# Reshaping a nanobody against a C39 peptidase domain

The target was a cysteine peptidase family C39 domain-containing protein from Fundidesulfovibrio agrisoli, possibly just one domain of it: MTQFQLNSGLICYVLVARHFHEDITPESLVHKYSIVESNLDPSVLVRIAREGGFKCKMATLDWKKLFRVGEAFPIIARFNDGRYVILSGVRGEAQSGDVALIDPSSGNYQFQFYTREQLEAAWSGQAMMI

The starting binder was a 118-residue nanobody: EVQLQASGGGLVQPGGSLRLSCAASGITVDSYSMSWYRQAPGKQREVVATILSSGFAYYQDSVEGRFTISRDMAKNTVYLQMNSLKPEDTAVYFCNADLGGSNRKFYWGQGTQVTVSS

Here is the predicted structure of the unmutated complex.
Amino acid sequence: MTQFQLNSGLICYVLVARHFHEDITPESLVHKYSIVESNLDPSVLVRIAREGGFKCKMATLDWKKLFRVGEAFPIIARFNDGRYVILSGVRGEAQSGDVALIDPSSGNYQFQFYTREQLEAAWSGQAMMI
Amino acid sequence: EVQLQASGGGLVQPGGSLRLSCAASGITVDSYSMSWYRQAPGKQREVVATILSSGFAYYQDSVEGRFTISRDMAKNTVYLQMNSLKPEDTAVYFCNADLGGSNRKFYWGQGTQVTVSS
Repeated sequence: MTQFQLNSGLICYVLVARHFHEDITPESLVHKYSIVESNLDPSVLVRIAREGGFKCKMATLDWKKLFRVGEAFPIIARFNDGRYVILSGVRGEAQSGDVALIDPSSGNYQFQFYTREQLEAAWSGQAMMI
Repeated sequence: EVQLQASGGGLVQPGGSLRLSCAASGITVDSYSMSWYRQAPGKQREVVATILSSGFAYYQDSVEGRFTISRDMAKNTVYLQMNSLKPEDTAVYFCNADLGGSNRKFYWGQGTQVTVSS
């Protein structure tokens, strides 16, 4: 029997929506949109978010911009391998700081903290801003 | 000098509520990641809730839906609202401020005891 695979994009969207006090589940979205792929195309995720009532846009960010976005967190980032994570905030200064993230694919939804080197190795800046 | 003053602990029955306060001086609470940790007897200190400078908050699974971390900028204070308390929530609770990054600065407050017993 094939186990249903986690869809990191949907999970990221659900977690961000719960941050804004919306009560939705990944299972409801899989059903409503008939989602079968694990690496959701960004345009599909944007459509789902907009139909859920959010103003959102795709953007390209970089390390320095993360330290200037302030109230724009949380941000849904699409890593180079196609998985999605939530960038939740930054700590410190751009020169020596780190970024807090939640990675649904890790099986543990605690904050991880990436250095610049770690983030740039995995991410080229593709982001959905809600 | 940075000081974090935690208060609000006490004895409460299961199902009850408490609100912990962490008053900060020497830093502004929105410039640090602010966390509540707890330590039960014989156990390691564990993070319970964190609020980042961005305002994004995250909770340990065992407390999600029952605890709420928040902050009041006018009072420079972080709160932990603890509802539906269970005996397993019994611990000393600590406030933490963490700047992060490679030249990380972090500070601990004194603990406040929370006891949940029937």

The site spanned target strands and neighboring loops. The nanobody's CDR2 loop covered a largely hydrophobic surface around target Phe111, Ile102 and Ser88, while CDR3 met a polar edge around target Arg91 and Asp98. Numbering runs sequentially along each chain, without an antibody scheme.

All structures and effects here were computed, with the interface judged from predictions rather than experiments. Every swap was in the binder, and each candidate was built on and compared with the baseline, the best design up to that point.

## The charged edge and the Phe111 patch

The first candidate, p.Asp98Arg, reversed the charge of a CDR3 residue that formed a salt bridge with target Arg91. The predicted effect was negative, and the binder could not be placed with confidence. Setting one arginine opposite another probably turned attraction into repulsion.

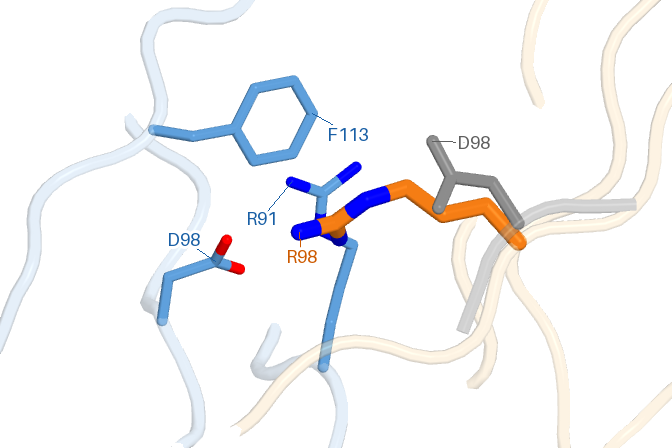
p.Asp98Arg overlaid on the baseline pose near target Arg91, Asp98 and Phe113, with the old side chain gray, the new one orange and target residues blue. Throughout, dashed lines are the polar contacts of just the one model drawn; the discussion ignores those that don't recur across predictions.

Next, p.Leu52Phe enlarged a CDR2 side chain that rested against target Ser88, Ala100 and Phe111. This was predicted to destabilize the complex. No reliable pose emerged, though one possibility is that the rigid ring did not fit with its neighbors as they stood.

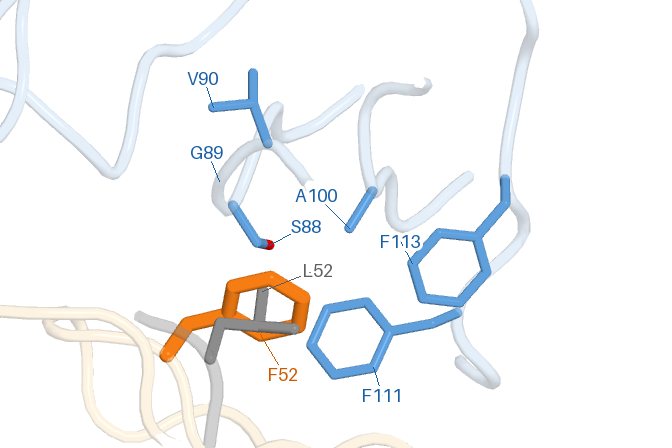
p.Leu52Phe beside target Ser88, Ala100 and Phe111.

Binder Thr50 also leaned on target Phe111, and p.Thr50Val exchanged its hydroxyl for a methyl group. The effect came out negative in the prediction, with the binding mode uncertain. Valine should suit an aromatic neighbor, so the contacts offered no explanation.

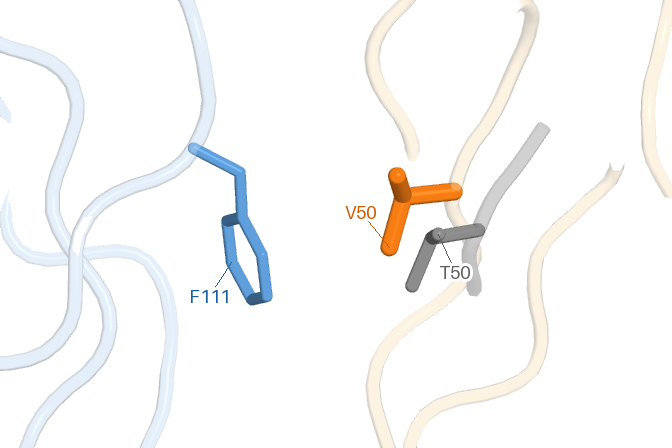
p.Thr50Val next to target Phe111.

In CDR3, p.Gly101Leu added a side chain where the binder's backbone hydrogen-bonded to target Asp98. Destabilization was predicted, and no dependable pose was found. Glycine allows backbone angles that other residues resist, which may have mattered for this bond.

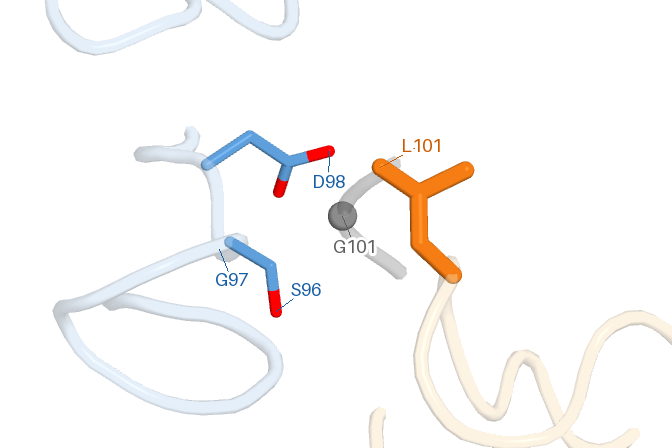
p.Gly101Leu overlaid on the baseline pose near target Ser96, Gly97 and Asp98.

## Across CDR2 and CDR3

The candidate p.Thr50Met + p.Ser54Leu + p.Gly101His altered two of those positions along with binder Ser54, which touched target Phe73 and hydrogen-bonded to the backbone of target Ser88. The trio had a negative predicted effect and an unresolved binding mode. Leucine's side chain cannot make that hydrogen bond, but any of the swaps could have been responsible.

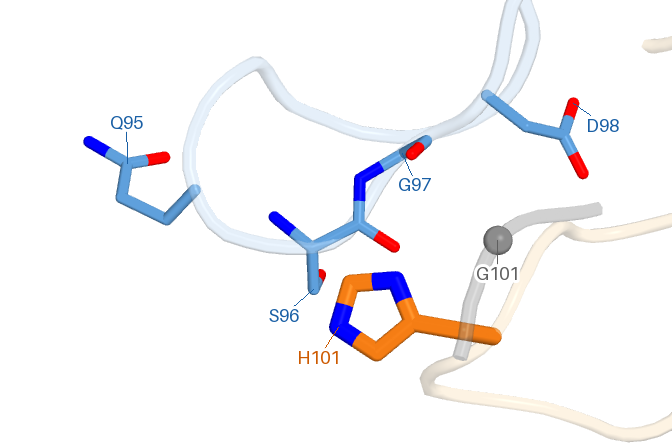
p.Gly101His overlaid on the baseline pose beside target Gln95, Ser96, Gly97 and Asp98.

With p.Ser54Asn + p.Phe56Tyr + p.Leu99Phe, the Ser88 partner changed again. Binder Phe56 had lain against target His19, Pro74, Ser88, Ile102 and Phe111, and binder Leu99 had shared a backbone hydrogen bond with target Gly92. The combination was predicted to destabilize the complex and gave no trustworthy pose. Burying tyrosine's hydroxyl may have been costly, although this candidate could not separate the causes.

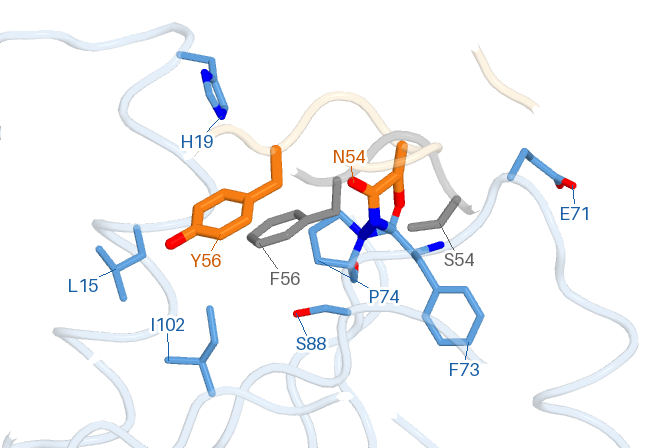
p.Phe56Tyr and p.Ser54Asn among target His19, Phe73, Pro74, Ser88 and Ile102.

Then p.Leu52Ser + p.Phe56Ile + p.Leu99Phe shrank two CDR2 side chains that shared target Ser88 and Phe111, while enlarging the binder residue bonded to target Gly92. The predicted effect was negative, with no clear placement. Lost hydrophobic coverage was a plausible cause, though the phenylalanine at 99 could also have contributed.

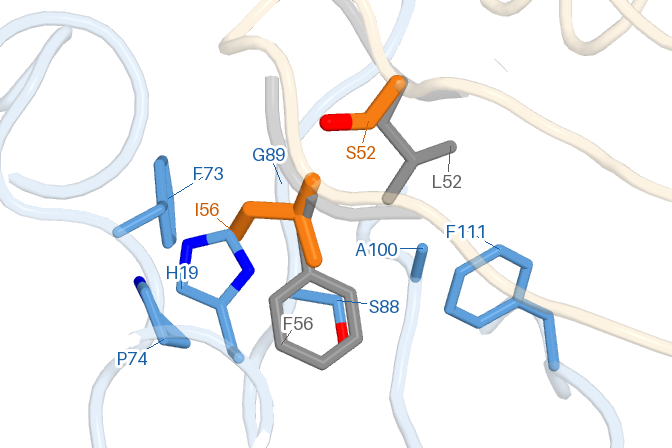
p.Phe56Ile and p.Leu52Ser overlaid on the baseline pose near target His19, Pro74, Ser88, Ala100 and Phe111.

Binder Gly100 only grazed target Arg91 and Asp98, and p.Gly100Arg gave it a long, charged side chain. The swap was predicted to destabilize the complex, leaving the pose in doubt. Crowding, reduced loop flexibility or repulsion from Arg91 may have outweighed any attraction to the target's aspartate.

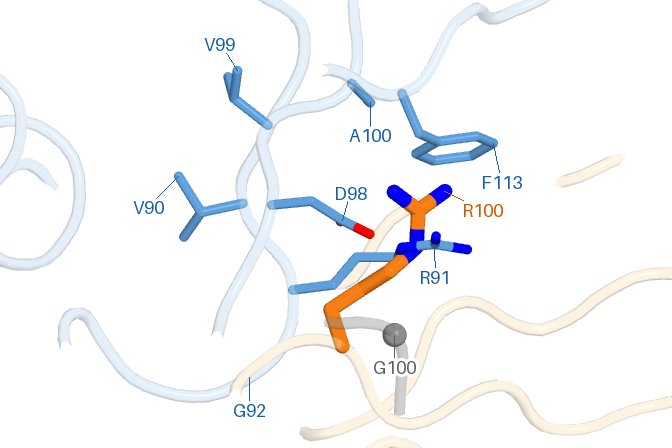
p.Gly100Arg overlaid on the baseline pose beside target Arg91, Asp98 and Phe113.

## Around target Ser88 and Arg91

The candidate p.Ser54Asn changed only the residue that touched target Phe73 and bonded to the target Ser88 backbone. Its predicted effect was strongly positive, and it became the baseline. Asn54 kept the hydrogen bond but no longer packed against Phe73. Meanwhile, binder Leu52 gained contact with target Phe113, and binder Phe56 left target Ile102.

The longer amide may have reached the same backbone while letting CDR2 settle more comfortably. This also suggested that the other two swaps had held back the earlier candidate containing Asn54.

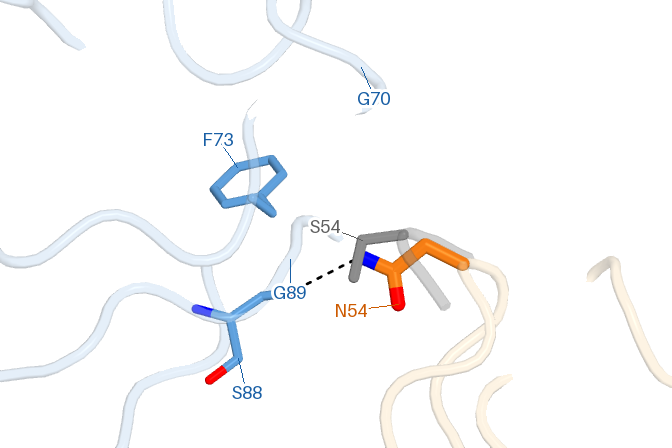
p.Ser54Asn near target Gly70, Phe73, Ser88 and Gly89.

On this baseline, p.Ser33Val + p.Ser53Asp + p.Asp98Arg replaced two partners of target Arg91: hydrogen-bonding Ser33 in CDR1 and salt-bridging Asp98 in CDR3. Binder Ser53 had only brushed target Val90. Marked destabilization was predicted, without a credible pose. The charge reversal was the leading suspect, having already been unfavorable alone.

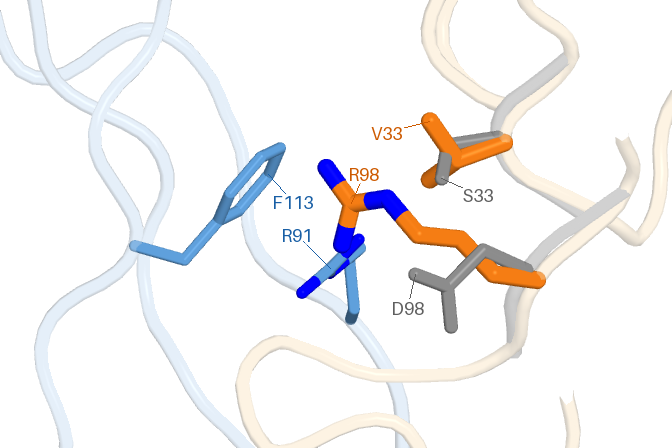
p.Asp98Arg and p.Ser33Val overlaid on the baseline pose near target Arg91 and Phe113.

The swap p.Leu52Phe returned, now replacing a leucine that contacted target Ser88, Ala100, Phe111 and Phe113. The predicted effect was strongly negative, and the pose was again uncertain. Asn54 evidently was not enough to accommodate the ring.

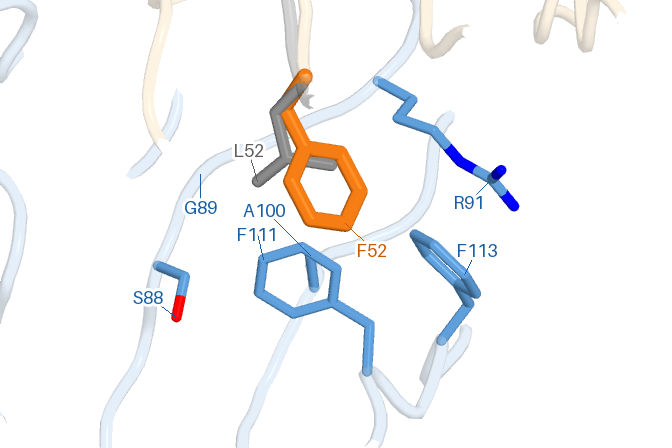
p.Leu52Phe overlaid on the baseline pose among target Ser88, Ala100, Phe111 and Phe113.

In p.Leu52Phe + p.Ser53Asp + p.Tyr58Ile, that leucine changed along with the lightly engaged Ser53 and binder Tyr58. The tyrosine had covered target Ile102, Tyr109, Gln110 and Phe111 and hydrogen-bonded to the Tyr109 backbone. Together, the swaps were predicted to stabilize the complex, and all three were carried forward.

The binder shifted. Its Phe52 now met target Ser88, Ile102 and Phe111, its Ile58 met target Leu15, Ile102 and Tyr109, and its Asp53 formed a salt bridge with target Arg91. Binder Asp98 lost its own bridge to that arginine, and binder Ser102 lost a backbone bond to target Ser96. In exchange, binder Ser33 reached target Phe111, while framework Tyr37 hydrogen-bonded to target Gln110 and framework Val47 touched target Asn108.

A smaller residue at 58 and a new charged anchor may have allowed a pose with room for Phe52. The gain belonged to the combination, and no single swap could claim it.

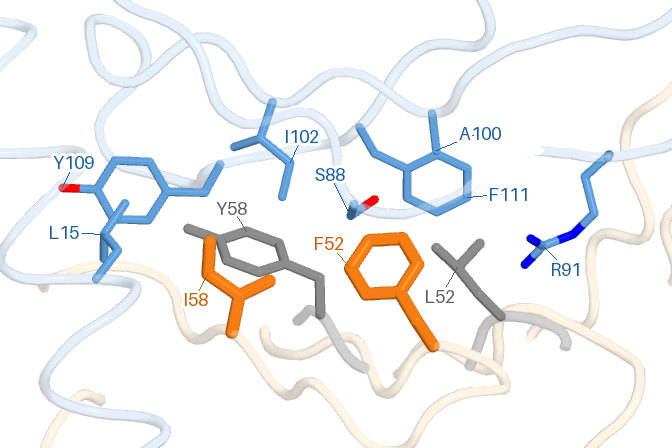
p.Leu52Phe and p.Tyr58Ile against target Leu15, Ser88, Ile102, Tyr109 and Phe111.

## The hydrophobic surface and its rim

The candidate p.Phe56Leu + p.Gly100Tyr + p.Ser102His removed a ring that now sat against target His19, Pro74, Ile86 and Ser88. It also enlarged two CDR3 residues that skimmed the target, Gly100 near Arg91, Asp98 and Phe113, and Ser102 near Ser96 and Asp98. A large negative effect was predicted, with no settled pose. Thinner packing at 56 or crowding in CDR3 could each account for it.

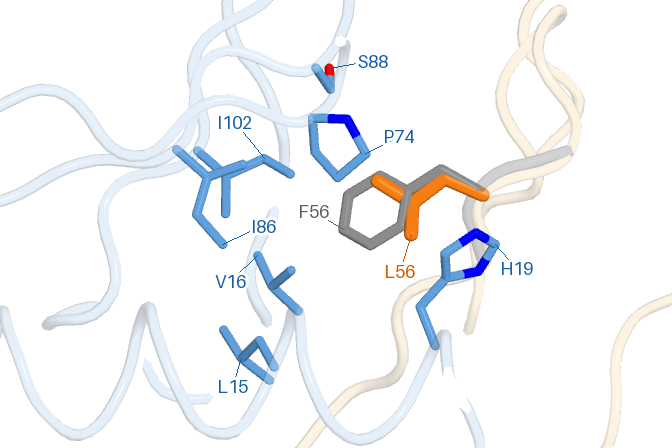
p.Phe56Leu overlaid on the baseline pose near target His19, Pro74, Ile86 and Ser88.

Next came p.Thr50Pro + p.Ile58Leu + p.Ser102Pro. Binder Thr50 had touched target Phe111, Ile58 had rested on target Leu15, Ile102 and Tyr109, and Ser102 had stayed peripheral. This set was predicted to destabilize the complex severely, and its placement was unreliable. Proline restricts the backbone and lacks an amide hydrogen, so either proline may have distorted the binder; the leucine's role remained unknown.

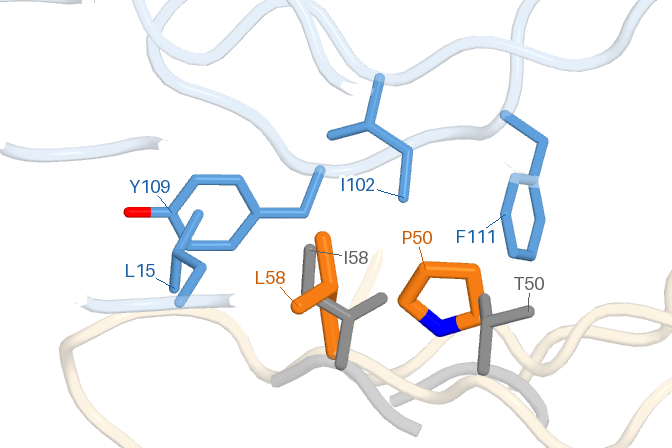
p.Ile58Leu and p.Thr50Pro beside target Leu15, Ile102, Tyr109 and Phe111.

Binder Ser33 now both hydrogen-bonded to target Arg91 and touched target Phe111, and p.Ser33Val made it nonpolar. The predicted effect was positive, making this the new baseline. Val33 gave up the hydrogen bond but kept the Phe111 contact, and binder Phe52 gained contact with target Ala100. With binder Asp53 already pairing with Arg91, a hydrophobic group was probably more useful here. The earlier candidate containing Val33 had been built before the shift and also carried the charge reversal at 98.

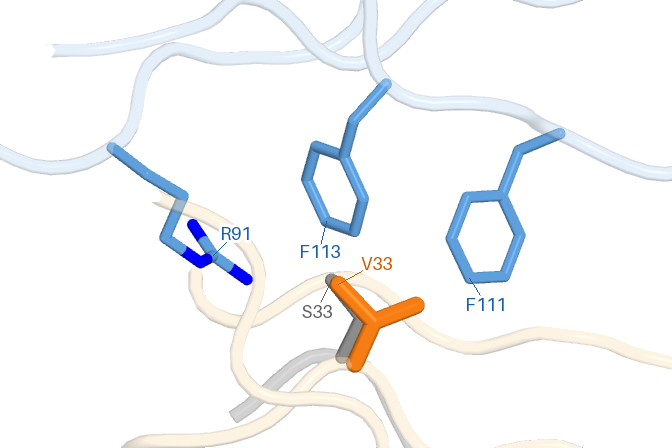
p.Ser33Val near target Arg91, Phe111 and Phe113.

## What this target wants

That last baseline was the best design overall. It carried p.Ser33Val + p.Leu52Phe + p.Ser53Asp + p.Ser54Asn + p.Tyr58Ile, had a confidently modelled interface, and was predicted to form a much more stable complex than the starting nanobody.

Its sequence was: EVQLQASGGGLVQPGGSLRLSCAASGITVDSYVMSWYRQAPGKQREVVATIFDNGFAIYQDSVEGRFTISRDMAKNTVYLQMNSLKPEDTAVYFCNADLGGSNRKFYWGQGTQVTVSS

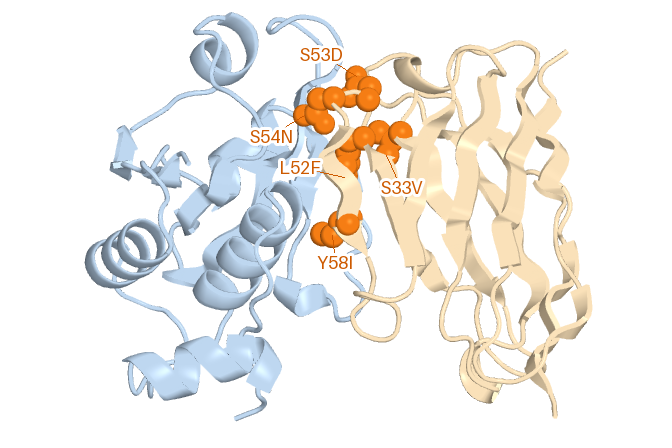
The whole final complex, with the target pale blue, the binder pale orange and side chains that differ from the start as orange spheres.

The predictions favored a hydrophobic center built mainly from CDR2. Binder Val33, Thr50 and Phe52 surrounded target Phe111, Phe56 covered target His19, Pro74 and Ile86, and Ile58 lay against target Leu15, Ile102 and Tyr109. Phenylalanine at 52 was favored only alongside Asp53 and Ile58.

Around that center, they favored an acidic partner for target Arg91, finally supplied by binder Asp53, and asparagine at 54 to bond with the target Ser88 backbone. The framework joined in too, with binder Tyr37 and Asp61 hydrogen-bonding to target Gln110 and Tyr109, respectively.

The predictions argued against arginines facing target Arg91, bulky replacements for binder Gly100 and Gly101, and changing binder Thr50. Every candidate that replaced binder Phe56 or introduced proline also fared worse, although those swaps were only ever tried in combination.